Nanobody variants against a Burkholderia protein-tyrosine-phosphatase

The target, a protein-tyrosine-phosphatase from Burkholderia: MRRIIVVCTGNVCRSPAAQALLAHALPGRSIASAGTAAIGGMAVDPVMNALFAERGFDLSAHRARLIDDRASRWADLILVMETAHRHLIERTYPTTRGRVYRLTERYQTDVPDPYRRSRHVYDYATKLIELGVAHWAARIATFEPNLQQPSDTGADAPGHLQ

The starting binder, a nanobody (VHH): QLQLQESGPGLVKPSETLSLTCTVSGGSVSNLLYEWGWIRQPPGKGLEWIGHILSTIIALYNPSLENRVTISVDTSKNQFSLKLSSVTAADTAVYYCARSSLLTFGGYAYDYRGQGTLVTVSS

A model of the two together, with the target as the first chain:
């Protein structure tokens, strides 16, 4: 996985934030973002930018873009926020089947859209984004050695108790 | 070899706070590849996920419990803990601490689990 695209609806809240976190965690990969209904050129949401400034990220250079066939073919992995995003992308770009996953698939949940909602929804979505990025970064760095970014595989082989 | 051991009171009065500690040996609670969690099994029922914590900071809780639950880490003692406030008889269960690898899908798929400790909520 050298090329990763993160997709939400507007490309102004969830996916720019996830892009910044993934790029930080995977400095040897190319991380992009797009939206299923983005208005091209829009800046990141000010509430999300402020939350990520507290985390040491500056999202002010981000400009929204619409997902298209070229972007879908460019990516080795497509990470989405919601099951509905996955269905839309797979239907619109059939060559993406098997390469589209929710960011929070590990936790079997969607990342809710915080846009124009309460601060509580922003905080919750941000926590889910952080957890999802941590999962995918660890998986990519450990299980994808052909990306020429080998990392510690973790300790022993997993032993499941359940 | 990794071992997880639950400890804490086996009896808690209604309306009080259930408090449990998991002691980790043969591994570190600070390891970024793992989440550390709590699950429970009420008598005669299936396993219920309570929550887990990553990197000592980022916690995710079962929505049905999130207003009453806190999971925290003590790195100096290599422990993590569960606090569940305002307990009722419905909180009577066997409580397990557990570890899950970030290298797998399904955050409920634990690779290590403690032996469990029964906590009874009763007057």
């Amino acid at each position: 996985m050298r090329r990763i695209i993160v997709v939400c609806t507007g490309n102004v809240c969830r996916s720019p934030a996830a892009q910044a976190l993934l790029a930080h965690a995977l400095p040897g990969r190319s991380i992009a973002s797009a939206g299923t209904a983005a208005i091209g050129g829009m800046a990141v949401d000010p509430v999300m930018n402020a939350l990520f400034a507290e985390r040491g990220f500056d999202l002010s250079a981000h400009r929204a873009r619409l997902i298209d066939d070229r972007a879908s073919r460019w990516a080795d992995l497509i990470l989405v926020m919601e099951t509905a995003h996955r269905h839309l992308i797979e239907r619109t770009y059939p060559t993406t089947r098997g390469r589209v996953y929710r960011l929070t698939e590990r936790y079997q949940t969607d990342v809710p859209d915080p846009y124009r909602r309460s601060r509580h929804v922003y905080d919750y979505a941000t926590k889910l984004i952080e957890l999802g990025v941590a999962h995918w970064a660890a998986r990519i760095a450990t299980f994808e050695p052909n990306l020429q970014q080998p990392s510690d595989t973790g300790a022993d082989a997993p032993g499941h108790l359940q | 070899q990794l071992q997880l051991q639950e400890s804490g009171p086996g009896l808690v009065k209604p309306s009080e706070t259930l408090s449990l500690t998991c002691t980790v040996s043969g591994g570190s609670v600070s390891n970024l590849l793992y989440e550390w969690g709590w699950i429970r099994q009420p008598p005669g029922k299936g396993l219920e996920w309570i929550g887990h914590i990553l990197s000592t900071i980022i916690a995710l809780y079962n929505p049905s419990l999130e207003n009453r639950v806190t999971i925290s880490v003590d790195t100096s003692k290599n422990q993590f803990s569960l606090k569940l406030s305002s307990v009722t008889a419905a909180d009577t269960a066997v409580y397990y601490c557990a570890r899950s690898s970030l290298l797998t899908f399904g955050g409920y798929a634990y690779d290590y689990r403690g032996q469990g400790t029964l906590v009874t909520v009763s007057s």

Numbering is sequential along each chain, not by an antibody scheme. All structures and effects here are computed predictions, and real binding may differ.

The site combines a target loop, E105 to Q108, with a helical surface from H120 to T142. Binder CDR3 forms hydrogen bonds around target R106 and lays hydrophobic side chains over the helix near H135 and R139. Binder E35, in CDR1, forms a salt bridge with the same R106, while CDR2 covers target Y107, L128 and L131. The starting binder is the first running best.

Step 1. Problem: What does I58L/S101V do to the binder? Solution: The pair is expected to hurt. In the running best, binder I58 rests against target L131, and binder S101 makes a backbone hydrogen bond to target R106. The variant cannot be placed reliably on the target, so its contacts are unknown, and neither swap can be singled out. Both are dropped.

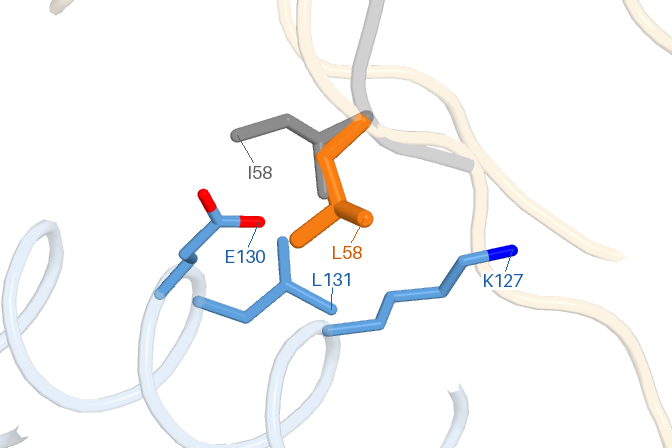
I58L overlaid on the earlier pose, with the old side chain gray, the new one orange and target K127, E130 and L131 blue. The close-ups each come from a single predicted structure, whose polar contacts are dashed; the text goes by what most predictions agree on, which may be fewer bonds.

Step 2. Problem: How does Y110L/Y112M, in CDR3, compare with the running best? Solution: It underperforms in silico and is set aside. Binder Y110 shares a main-chain hydrogen bond with target L161, while binder Y112 has no lasting partner. The variant has no dependable pose. These rings may support the shape of CDR3, but the contacts alone do not explain the loss.

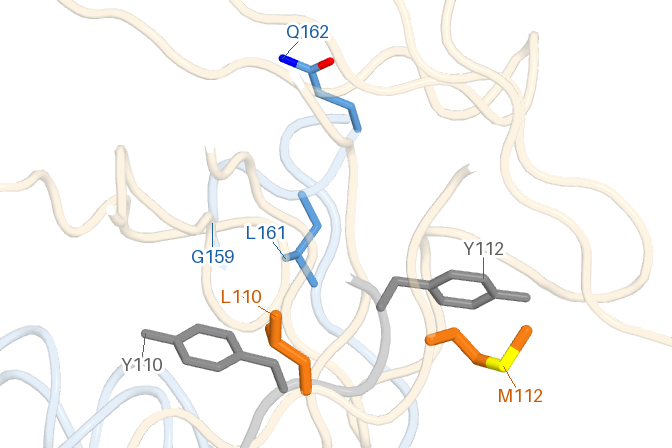
Y110L/Y112M with target G159, L161 and Q162.

Step 3. Problem: What follows from L60M/S100Q? Solution: The variant is a poorer predicted binder and is not kept. Binder L60 sits among target Y107, L128 and L131, and binder S100 hydrogen-bonds to target R106. Both replacements are longer and more flexible, so either might fit badly, although the new complex is too uncertain to show how.

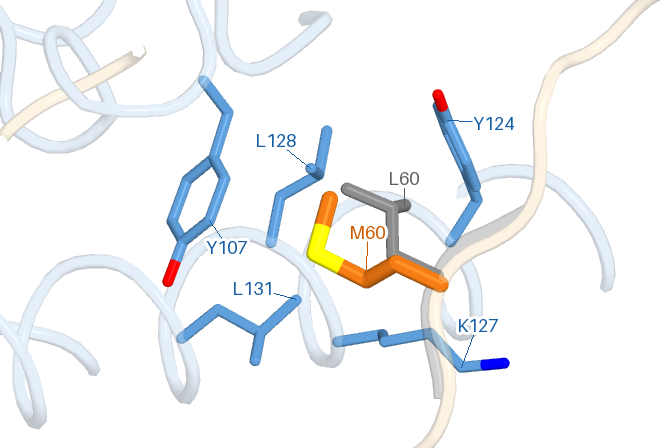
L60M overlaid on the earlier pose, with target Y107, Y124, K127, L128 and L131.

Step 4. Problem: What is the effect of Y34L, in CDR1? Solution: This swap is expected to hurt, so tyrosine stays. Binder Y34 makes no consistent contact with the target, yet with leucine the nanobody has no clear placement. The ring may brace the binding loops or the neighbouring binder E35, a role that target contacts cannot confirm.

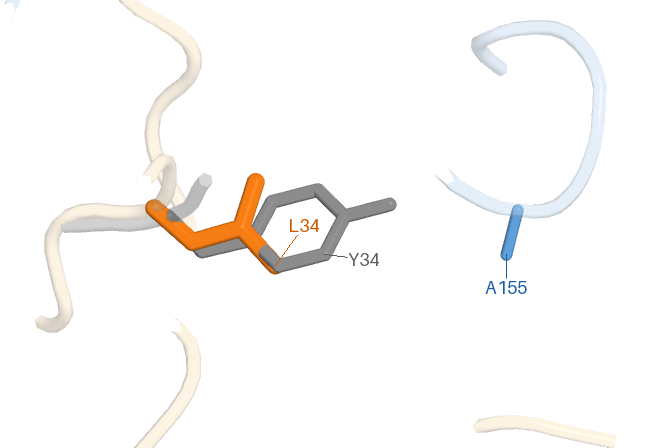
Y34L overlaid on the earlier pose, with target A155.

Step 5. Problem: How does F105V, in CDR3, fare? Solution: In silico it underperforms the running best, which stands. The ring of binder F105 lies against target E105, H135, W136 and R139, whereas the valine variant yields no trustworthy complex. Valine is probably too short to span this patch, whose aromatic and arginine side chains suit a flat ring.

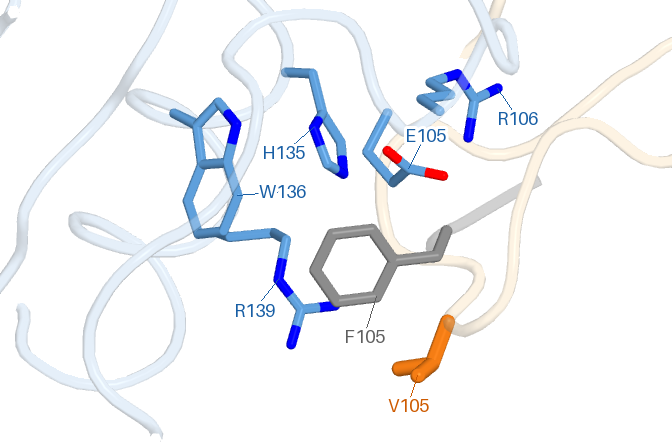
F105V with target E105, R106, H135, W136 and R139.

Step 6. Problem: What happens with L60M/S101E? Solution: The result is a poorer predicted binder, and neither swap is retained. Binder L60 covers the hydrophobic patch of target Y107, L128 and L131, and binder S101 has a backbone hydrogen bond to target R106. Glutamate near arginine might seem attractive, but no reliable pose emerges to support a salt bridge. Since L60M again has a companion, its own effect is unresolved.

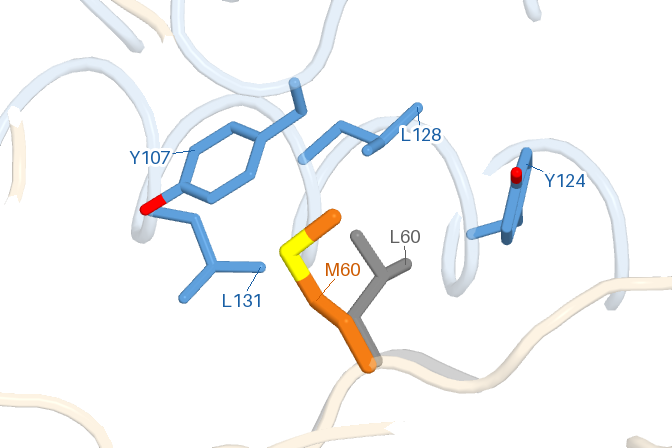
L60M overlaid on the earlier pose, with target Y107, Y124, L128 and L131.

Step 7. Problem: What does A59Q, in CDR2, do? Solution: It performs about the same in silico, and the running best keeps alanine. Either residue makes a backbone hydrogen bond to target K127, which may explain the tolerance. The pose shifts and binder I58 gains contact with target E130, without a clear net benefit.

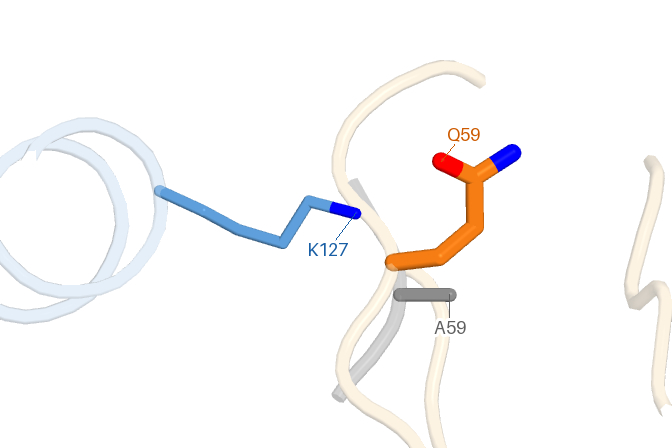
A59Q with target K127.

Step 8. Problem: How does Y108T, in CDR3, compare? Solution: It is expected to hurt and is discarded. Binder Y108 only grazes target Q108, but threonine leaves the binding arrangement uncertain. So light a contact hardly accounts for the result, and the ring may instead help hold the loop in shape.

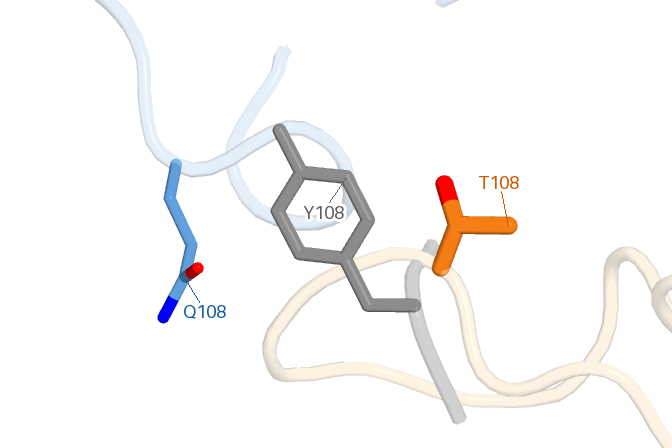
Y108T with target Q108.

Step 9. Problem: What comes of G107P/Y110F? Solution: The pair underperforms in silico, leaving the running best unchanged. Binder G107 and Y110 make main-chain hydrogen bonds with target R106 and L161, respectively, and the variant's contacts cannot be read with confidence. Proline restricts the backbone and lacks an amide hydrogen, making it a plausible cause, but the loss of the tyrosine hydroxyl is not tested separately.

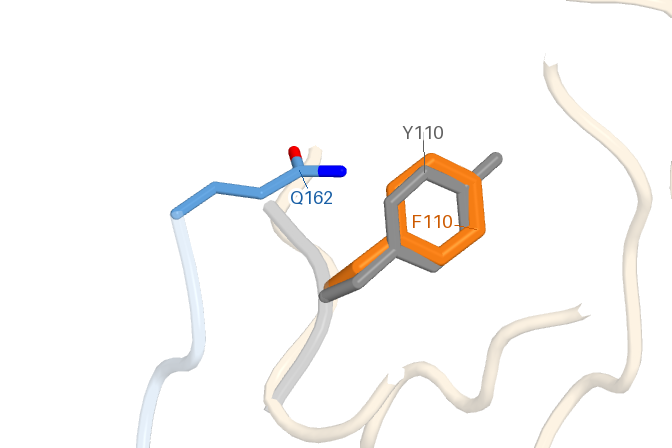
Y110F overlaid on the earlier pose, with target Q162.

Step 10. Problem: How does G106D, in CDR3, fare? Solution: The variant is a far better predicted binder and becomes the running best. Binder G106 has a main-chain hydrogen bond with target R106, whereas the aspartate only brushes target R106 and Q108. The gains lie elsewhere: binder Y108 hydrogen-bonds to the backbone of target Y107, binder L103 leans on target R139, and binder I58 meets target E130. Binder L102 loses its contact with target R106. Aspartate may favor a better-fitting loop shape, and its charge may suit the nearby arginine, although no salt bridge appears.

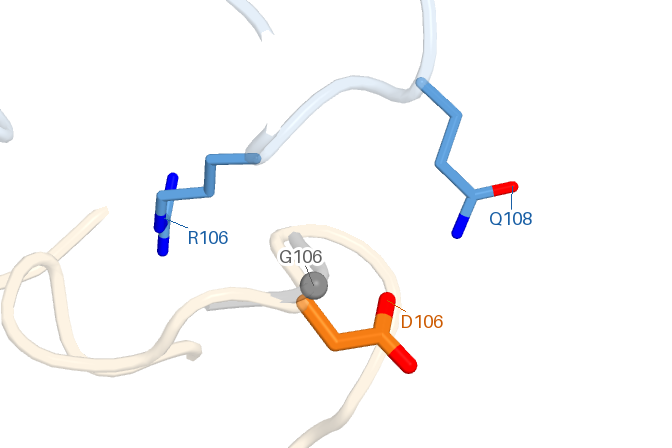
G106D with target R106 and Q108.

Step 11. Problem: With G106D in place, what does L103A/G107P do? Solution: It is expected to hurt greatly and is dropped. Binder L103 covers target A138, R139 and T142; alanine loses A138 but keeps the others, including the backbone hydrogen bond to R139. Binder P107 touches target R106 without glycine's main-chain bond. Binder L33 gains target A138, but binder H52 leaves target Y107, binder L60 leaves target L128, and binder Y108 loses its hydrogen bond. Reduced hydrophobic cover and a constrained backbone could both contribute.

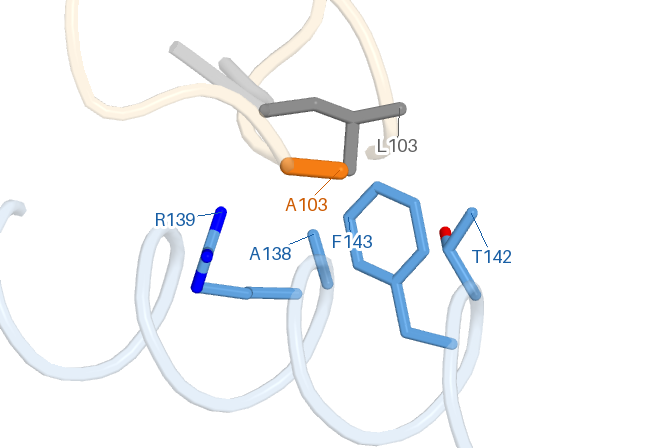
L103A with target A138, R139, T142 and F143.

Step 12. Problem: What is the effect of L33Q/F105I? Solution: The variant underperforms badly in silico and is not kept. In CDR1, binder Q33 replaces a faint contact with target A138 by a hydrogen bond to T142. Binder I105 touches target E105 and R139 and makes a main-chain bond with R106, but lacks phenylalanine's contacts with target H135 and W136. Binder L102 regains target R106, and binder L103 trades packing against target R139 for F143. Losing the aromatic contacts may outweigh these additions, though L33Q could share responsibility.

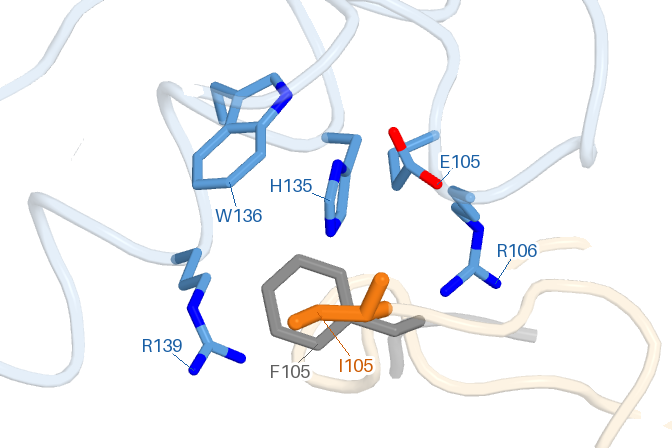
F105I with target E105, R106, H135, W136 and R139.

Step 13. Problem: What happens with L102T, in CDR3? Solution: This is a far poorer predicted binder, so leucine remains. Binder L102 lies across target A134, H135 and A138, with a backbone hydrogen bond to H135. Threonine gives no credible pose. Being shorter and more polar, it probably cannot cover the hydrophobic surface offered by those alanines.

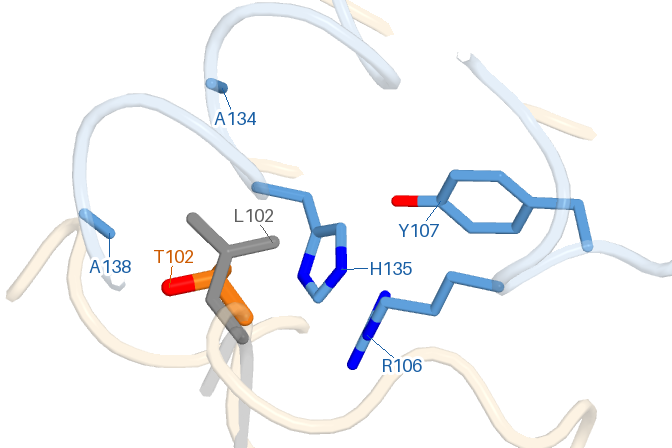
L102T overlaid on the earlier pose, with target R106, Y107, A134, H135 and A138.

Step 14. Problem: How does F105E compare with the running best? Solution: The swap is expected to hurt severely and is rejected. The binder's new glutamate lies against target R139 and forms a salt bridge with it, but the ring's contacts with target H135 and W136 disappear. Binder L102 loses its backbone hydrogen bond to target H135, and binder L103 loses both its bond and its packing with target R139. A charge pair apparently cannot replace the broad fit of phenylalanine.

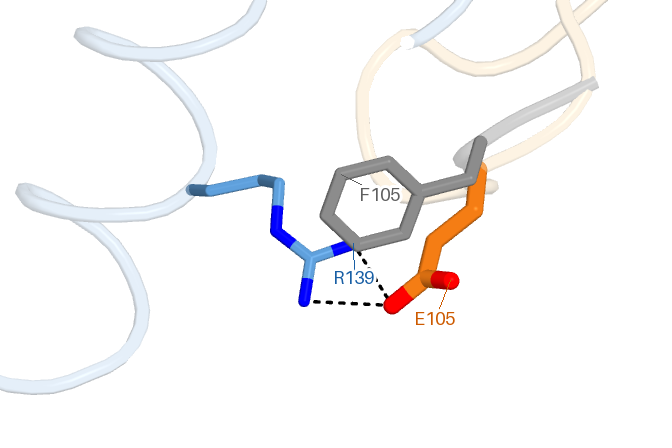
F105E with target R139, the old binder overlaid on the new pose.

Step 15. Problem: What does S100P, in CDR3, do? Solution: It underperforms by a wide margin in silico, and serine stays. Binder S100 hydrogen-bonds to target R106, while the proline variant cannot be positioned with any certainty. Proline has no hydroxyl to offer the arginine and may also distort the base of the loop.

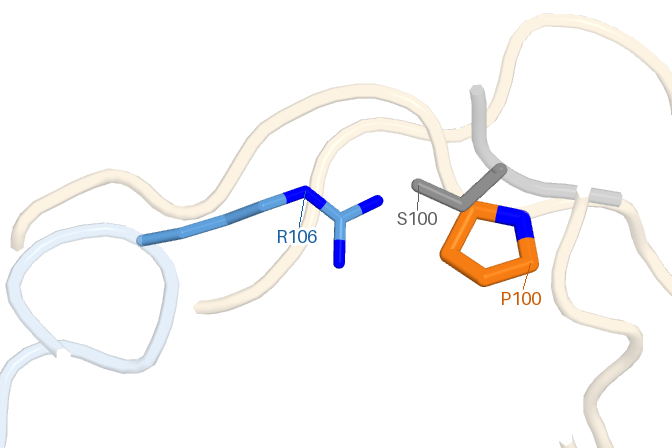
S100P overlaid on the earlier pose, with target R106.

Step 16. Problem: What comes of I57G/I58V, in CDR2? Solution: The pair outperforms the running best in silico and is carried forward alongside G106D. Binder position 57 has no persistent target contact before or after. Binder V58 keeps isoleucine's contacts with target E130 and L131 and adds K127. Binder L33 and L54 settle against target A138 and A134, respectively, while binder L60 leaves target Y107. A less bulky, more flexible CDR2 may sit better on the helix, but neither swap can be credited alone.

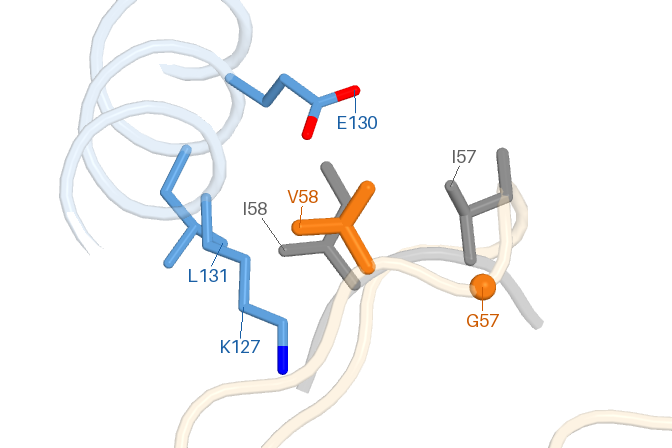
I57G/I58V with target K127, E130 and L131.

Step 17. Problem: How does L54P, also in CDR2, fare? Solution: It gives a much poorer predicted binder and is discarded. Binder L54 rests on target L131 and A134, and with proline no convincing complex is predicted. Proline probably both removes hydrophobic reach and constrains the loop unfavorably.

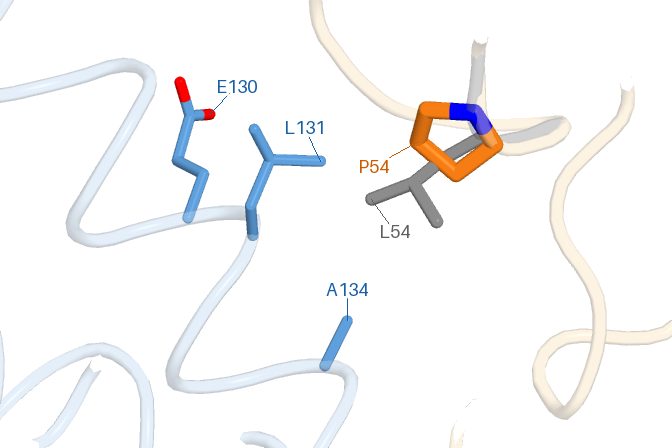
L54P overlaid on the earlier pose, with target E130, L131 and A134.

Step 18. Problem: What follows from F105W/G107L? Solution: Together the swaps are expected to hurt, and the running best stands. Binder W105 keeps phenylalanine's contacts with target H135, W136 and R139 and adds target E105 and R106. Binder L107 touches target Y107 but gives up glycine's main-chain bond with target R106. Binder H52 and Y108 lose their packing and hydrogen bond, respectively, to target Y107, and binder L60 trades target L128 for Y107. Leucine may crowd the target loop, although the larger tryptophan could also carry a cost.

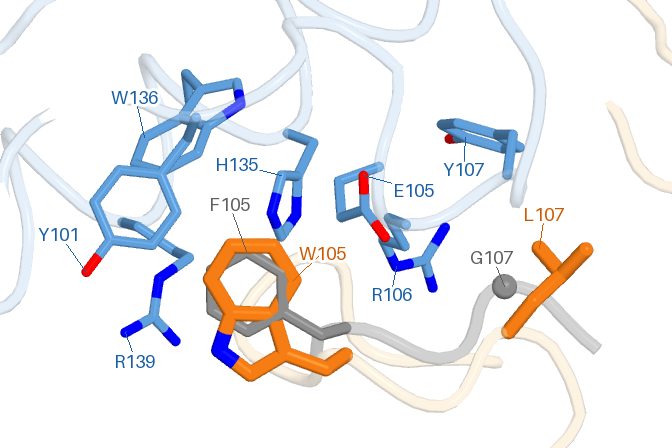
F105W/G107L with target Y101, E105, R106, Y107, H135, W136 and R139.

The overall best design, a far better predicted binder than the start, carries I57G/I58V/G106D: QLQLQESGPGLVKPSETLSLTCTVSGGSVSNLLYEWGWIRQPPGKGLEWIGHILSTGVALYNPSLENRVTISVDTSKNQFSLKLSSVTAADTAVYYCARSSLLTFDGYAYDYRGQGTLVTVSS

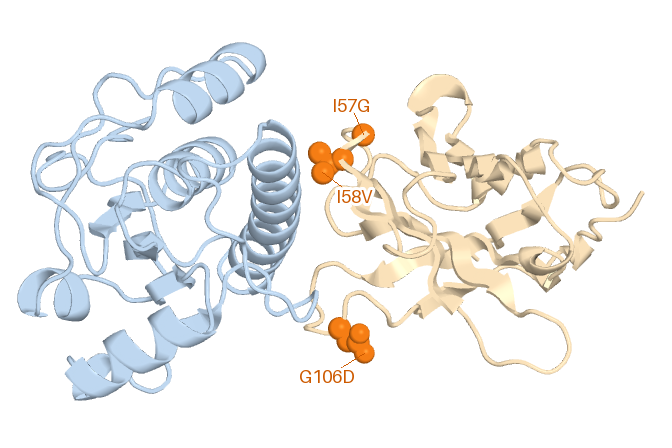
The whole final complex, with the target pale blue, the binder pale orange and side chains that differ from the start as orange spheres.

The predictions favor a binder that meets the target loop with polar groups and the helix with hydrophobic ones. Target R106 takes a salt bridge from binder E35, a hydrogen bond from the small, polar S100, and backbone hydrogen bonds from binder S101, T104 and G107. Target Y107 is met by binder E35, H52 and Y108. Aspartate is strongly favored over glycine at binder position 106, despite making little direct contact.

Along the helix, the predictions favor leucines at binder positions 54 and 102 and phenylalanine at 105. Binder L33, L60 and L103 extend that hydrophobic cover, and the compact G57/V58 pair suits CDR2, though the evidence at these positions comes from paired swaps.

The changes to avoid, by these predictions, are proline at binder 54 or 100, threonine at 102, valine or glutamate at 105, and probably replacing glycine at 107. Binder Y34 and Y108 are best left in place even where their contacts look minor. A new hydrogen bond or salt bridge is not expected to help when it costs the aromatic fit against target H135 and W136.